# Interface chemistry of a minibinder designed against a RusA family endodeoxyribonuclease

The target was a RusA family crossover junction endodeoxyribonuclease from *Varibaculum cambriense*: MRWVDTATMLPLSFTVMGDPVSQGSMKVVRGKPIHQKQAQLVFWRHNILQKALVAARAHEVPVPINEPVALEMRFYMHRHEHTTFEEAATRPDLDKLVRAVNDGLAPIKGYKFLREDSRVIAVNASKEYAKTNRVGDPEGPRVEITVYRFKGNRKKRGERNER

The starting design was a helical minibinder of 82 residues: QSFKASIEKYDKAFDKFKKIFNKNSKNPAVLKYMEEYIEAEDDGDEEYEKSKEELKKAAKKEKDENVKEFIEAIVDIMDVFQ

Predicted starting complex, target first:
């Protein structure tokens, strides 16, 4: 098979409310003014981490997770007035949205949900418009994330089941 | 100190940090300290602790109550990671 089969994995799901923020390529440069988008990204990554840690605790999932995982991400975007397509085929770019989530799950400093973002072996991501632009509404702008872990009885490299 | 209590403490500290920043987001001093925090997130542990101590000193000297409150909110975030 060419794809990870999540049907046999253990899901952990959580939702992060707010307009999804993309990970831009710009770096903070010492001595230059901070861009408002950089601050929004800090807050967005923190919200991702906070929701992930709360979900892990509620389901007794030990963190940081230090085993292979697959991720599912469904982004619900604010609908702007003058869009060309019914689909959310506008900025921000989906790959940059995914990067922000991964960085939020495995930050350099503080608490971690993932030990390293290299533990992510598959990402299934999509971007669509939210049903309403009302922030905080359950159908408003958000990302729905599912983290899939392998079941605990799978073989590790070099191990064999014996009967 | 339980991990659940630590998450709640972190969440409260971050909500305060965000609220104070949003109220003062056009203040050049607030933007400067936000920049310093963002840079500290990429630092090694030793540099991170130095930054936290320098921010504590800056808060003690700060005359603008809004800027002082923001610096203290940053320090609170950094303290939660101990």

The site followed a helical stretch of the target from Gln36 to Arg57, along which the binder laid its first helix. The binder's second helix met a target loop bearing Val28, Arg30 and Ile34, while its third and fourth helices approached another loop around target Lys109. All structures and binding effects described here were predicted computationally, and none was measured.

## The target helix and its flanking loops

The first mutant combined I7F and F14N and was predicted to bind worse than the starting design. In binder helix 1, Phe7 kept the contact with target Leu53 and added Gln50 and Val54. Binder Phe14 had covered target Val42, Phe43 and His46, whereas Asn14 reached only His46, with which it formed a hydrogen bond. Losing nonpolar cover may have been costly, but the two changes could not be separated.

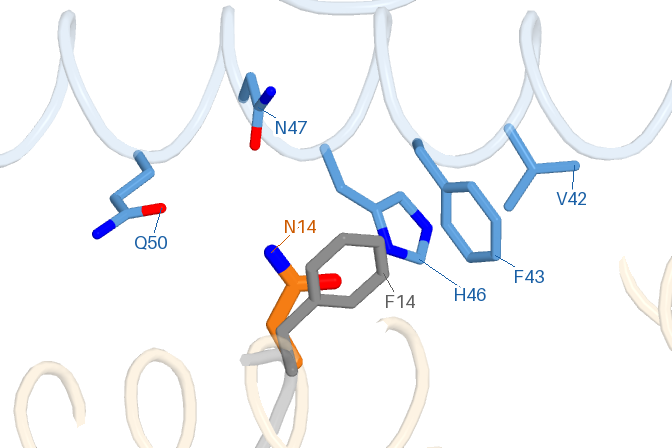
F14N is shown with the old side chain in gray, the new one in orange, and target Val42, Phe43, His46, Asn47 and Gln50 in blue. The close-ups each come from a single predicted structure, whose polar contacts are dashed; the text goes by what most predictions agree on, which may be fewer bonds.

I38L, in binder helix 2, was predicted to weaken binding greatly. Ile38 had rested against target Val28, Ile34 and Val42, linking loop and helix, but leucine retained only Val42. Because the two side chains are equal in size, the loss probably reflected shape: isoleucine branches closer to the backbone.

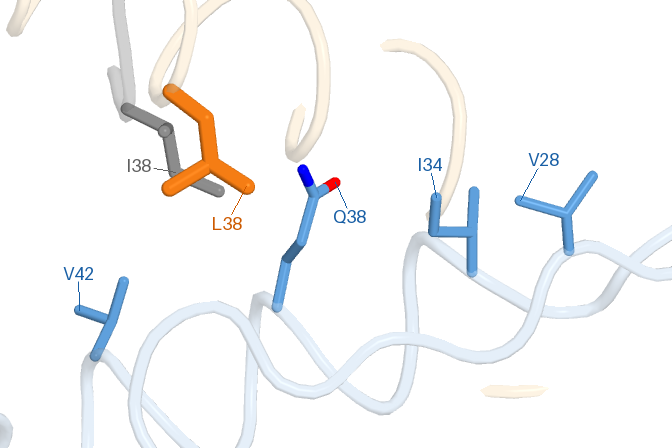
I38L is shown beside target Val28, Ile34, Gln38 and Val42.

For F21E with E36Q, the predicted effect was strongly negative. Phe21, in binder helix 1, had lain against target Ala39 and Phe43, while binder Glu36 had no consistent partner. The mutant could not be placed reliably on the target, so its contacts were unknown. A carboxylate facing a nonpolar patch was a plausible cause, although E36Q may have contributed.

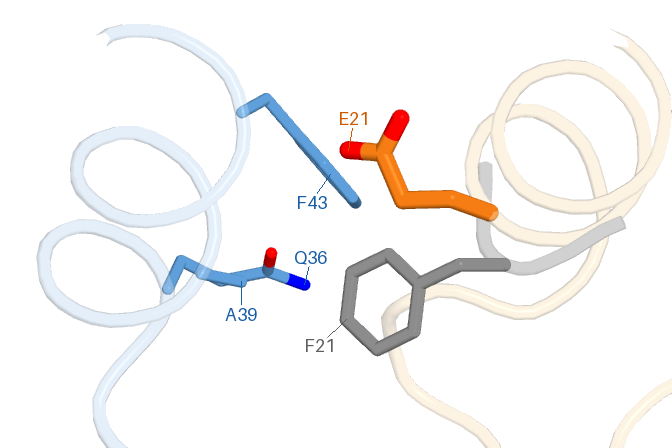
F21E is overlaid on the earlier design's pose, near target Gln36, Ala39 and Phe43.

The Y48Q mutant was predicted to bind worse. At this position in binder helix 3, both tyrosine and glutamine touched target Lys109, so the contacts alone did not explain the difference. An aromatic ring may offer the long lysine side chain a better surface than an amide does.

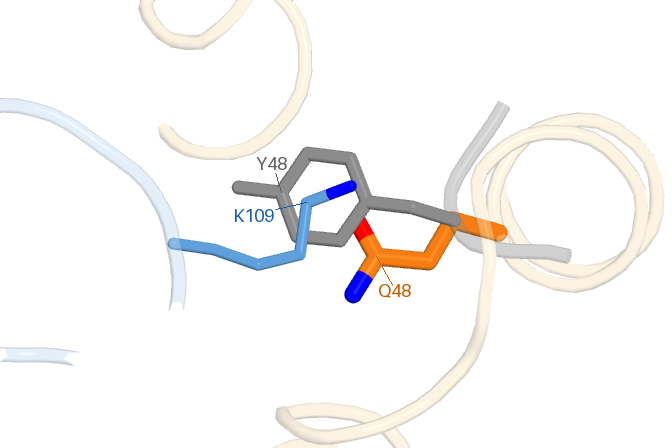
Y48Q is shown next to target Lys109.

Together, F3Y and F81D were predicted to weaken binding sharply. Binder Phe3 had touched target Arg57 and Val63; Tyr3 kept only Val63, and neighbouring binder Lys4 also lost Arg57. In binder helix 4, Asp81 retained target Gly110 but gave up Lys109, despite its complementary charge. Either change could have introduced polarity where it was poorly accommodated.

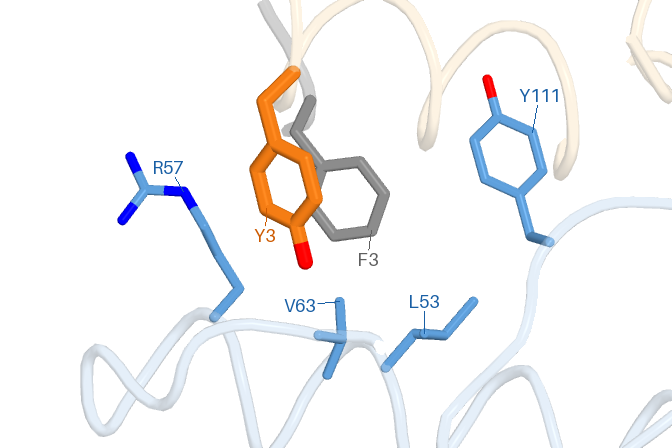
F3Y is shown among target Leu53, Arg57, Val63 and Tyr111.

I7T had a negative predicted effect. Threonine preserved the contact with target Leu53 and added a hydrogen bond to target Arg57, while binder Asp11 exchanged its contact with target Gln50 for a salt bridge to Arg57. These polar gains, which compete with water, may not have repaid the loss of isoleucine's nonpolar bulk. The starting design remained the current lead.

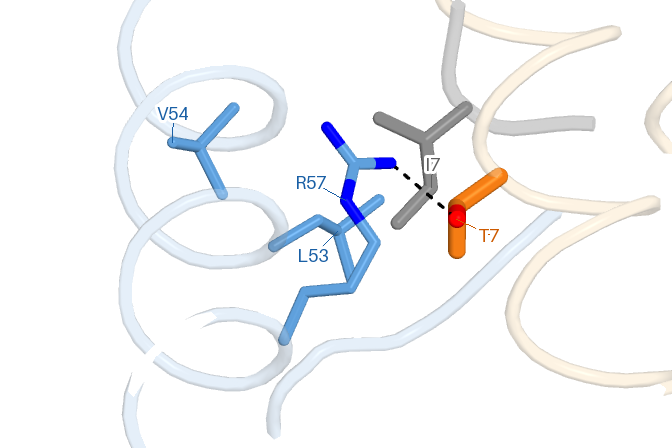
I7T is shown with target Leu53, Val54 and Arg57.

## Around target Phe43, Arg45 and His46

E41Q was predicted to strengthen binding, and this mutant became the current lead. Glu41, in binder helix 2, had formed a salt bridge with target Arg45, whereas Gln41 only grazed target Ile108 and Lys109. Binder Met34 also lost its contact with target Val42. These losses did not explain the gain, although a neutral amide may have been cheaper to withdraw from water than a carboxylate.

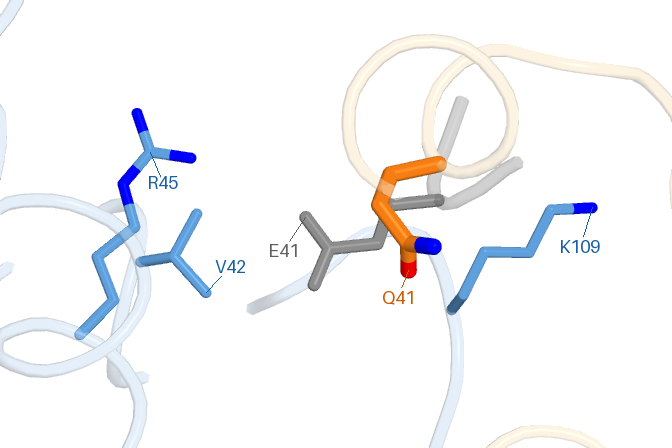
E41Q is shown near target Val42, Arg45 and Lys109.

With Y10F, the design was predicted to bind worse than the current lead. Binder Tyr10 had touched target His46 and Tyr111; phenylalanine kept His46 but traded Tyr111 for Leu49 and Gln50. New contacts elsewhere, from binder Ile7 to target Arg57 and from binder Leu31 and Ile38 to target Ile34, did not compensate. Since only a hydroxyl was removed, a polar tip appeared useful here.

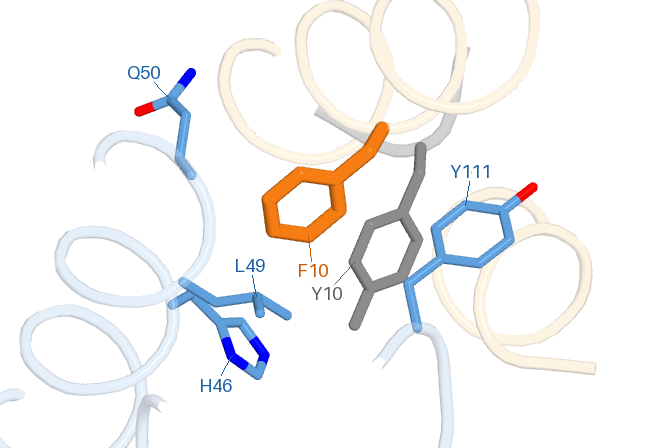
Y10F is shown among target His46, Leu49, Gln50 and Tyr111.

The mutant pairing F14H with F21V was predicted to bind far worse. The two binder phenylalanines had together covered target Ala39, Val42, Phe43 and His46, and no dependable arrangement of the complex emerged without them. A more polar ring and a shorter side chain probably left this surface poorly covered, though neither change was tested alone.

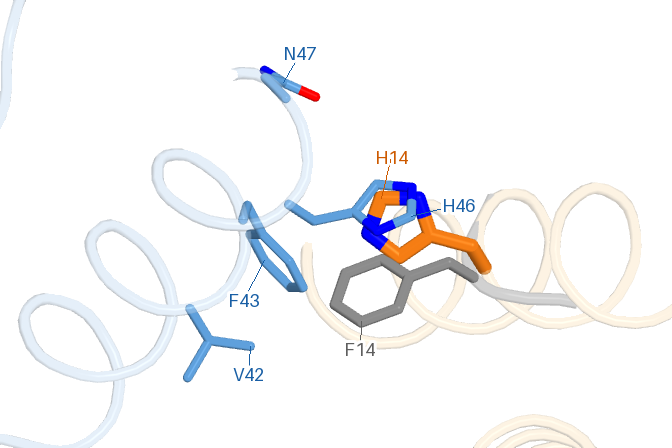
F14H is overlaid on the earlier design's pose, beside target Val42, Phe43, His46 and Asn47.

Y10R left predicted binding essentially unchanged and was not carried forward. Arginine kept the contact with target Tyr111 but lost His46. Elsewhere, binder Ile7 gained target Arg57 and binder Val80 lost target Tyr111. Considered alongside Y10F, this suggested that a long, polar-ended side chain mattered more at binder position 10 than an aromatic ring.

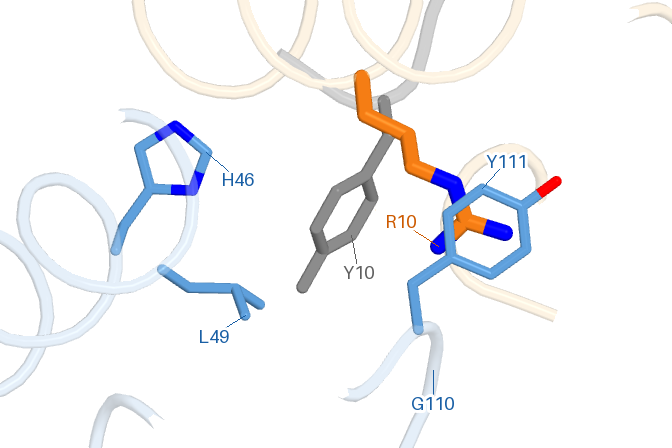
Y10R is shown with target His46, Leu49, Gly110 and Tyr111.

The predicted effect of K18L was strongly negative. Both side chains lay against target Phe43, but nearby contacts from binder helix 1 shifted. Binder Tyr10 left target Tyr111, gaining Gln50 and a hydrogen bond to the His46 backbone, while binder Phe14 exchanged target Val42 for Asn47. Lysine's flexible stem can lie on a ring while its charged end stays hydrated, an arrangement that branched leucine probably could not reproduce.

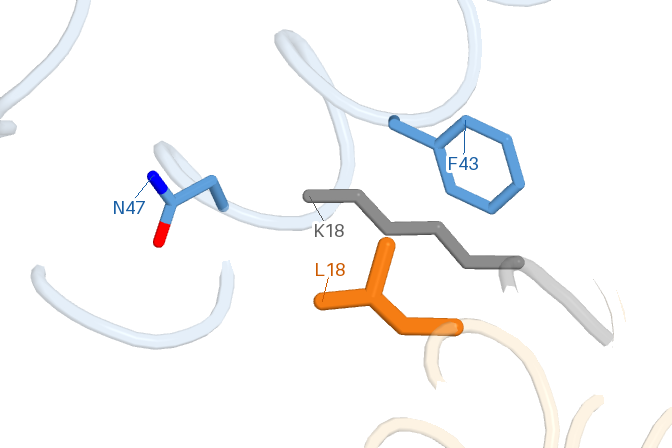
K18L is shown beside target Phe43 and Asn47.

## The Lys109 loop

D45Y was predicted to weaken binding substantially. Asp45, in binder helix 3, had formed a salt bridge with target Lys109. Tyrosine still touched that lysine but could not balance its charge, and a contact gained between binder Ile38 and target Ile34 did not make up the difference. This ion pair therefore seemed valuable, unlike the one removed by E41Q.

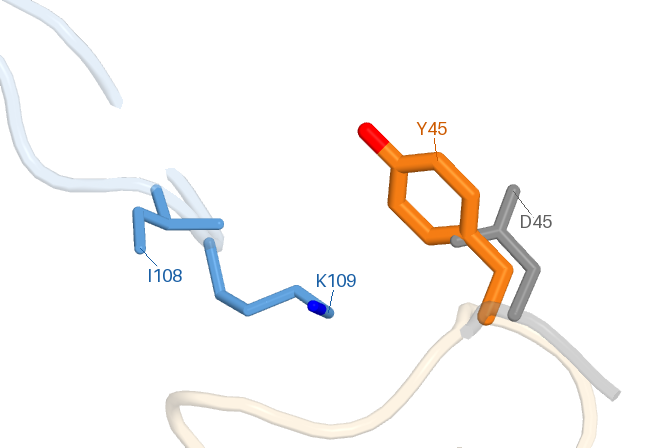
D45Y is shown near target Ile108 and Lys109.

The F81L mutant was predicted to bind better and became the current lead, retaining E41Q. Binder Phe81 had touched target Lys109 and Gly110, whereas leucine touched only Gly110, and binder Val80 lost target Tyr111. Farther away, binder Glu35 gained a hydrogen bond to the backbone of target Gly31, and binder Glu39 a salt bridge with target Arg30. A smaller side chain that remained nonpolar may have let the binder settle more favourably between the loops.

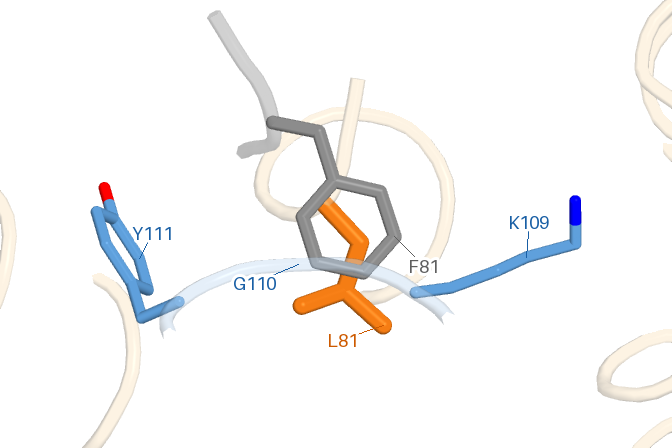
F81L is shown with target Lys109, Gly110 and Tyr111.

## The helix centre and the Val28 loop

S2I and F14L together had a positive predicted effect, and both entered the current lead. Neither serine nor isoleucine at binder position 2 made a persistent target contact. Leu14 kept target His46 but relinquished Val42 and Phe43. Binder Ser6 gained a hydrogen bond to target Tyr111, binder Tyr10 gained one to the target His46 backbone while leaving Tyr111, and binder Ile7 reached target Arg57. Binder Asp11 lost target His46 and Gln50. Leucine may have allowed helix 1 to reseat while staying nonpolar, but an indirect contribution from S2I could not be excluded.

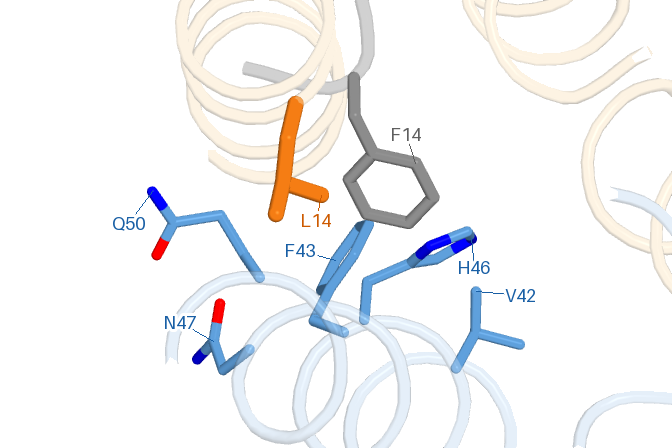
F14L is shown among target Val42, Phe43, His46, Asn47 and Gln50.

E39D made no appreciable difference to predicted binding and was not kept. Glutamate and aspartate both touched target Val28, although binder Tyr37 lost its contact with target Val42. This position in binder helix 2 apparently tolerated a shorter side chain of the same charge.

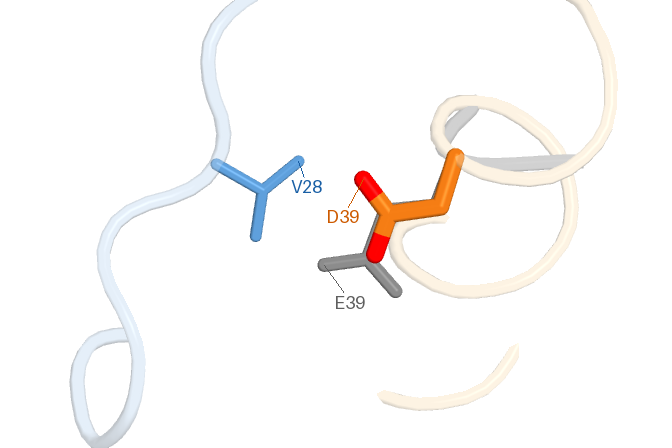
E39D is shown next to target Val28.

## The interface as a whole

The best design carried S2I, F14L, E41Q and F81L, gave a confidently modelled interface, and was predicted to bind far better than the starting design.

Its sequence was: QIFKASIEKYDKALDKFKKIFNKNSKNPAVLKYMEEYIEAQDDGDEEYEKSKEELKKAAKKEKDENVKEFIEAIVDIMDVLQ

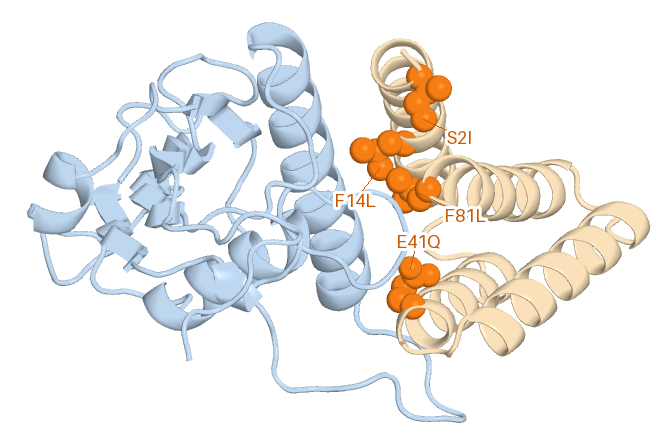
The final complex is shown with the target in pale blue, the binder in pale orange, and the side chains that differ from the start as orange spheres.

Along the target helix, the predictions favoured nonpolar binder residues: Ile7 against target Leu53 and, on evidence from paired changes only, Phe3, Leu14 and Phe21. They also favoured a long, polar-ended side chain at binder position 10, and binder Lys18 against target Phe43. In binder helix 2, they preferred Ile38 spanning target Val28, Ile34 and Val42, with neutral glutamine at position 41 and either acidic residue at 39. The target's Lys109 loop was best served by binder Asp45 for charge, Tyr48 for aromatic surface and Leu81 for modest nonpolar bulk.

The predictions argued against making the nonpolar positions polar, removing the salt bridge to target Lys109, or treating leucine as a safe replacement at binder positions 18 and 38.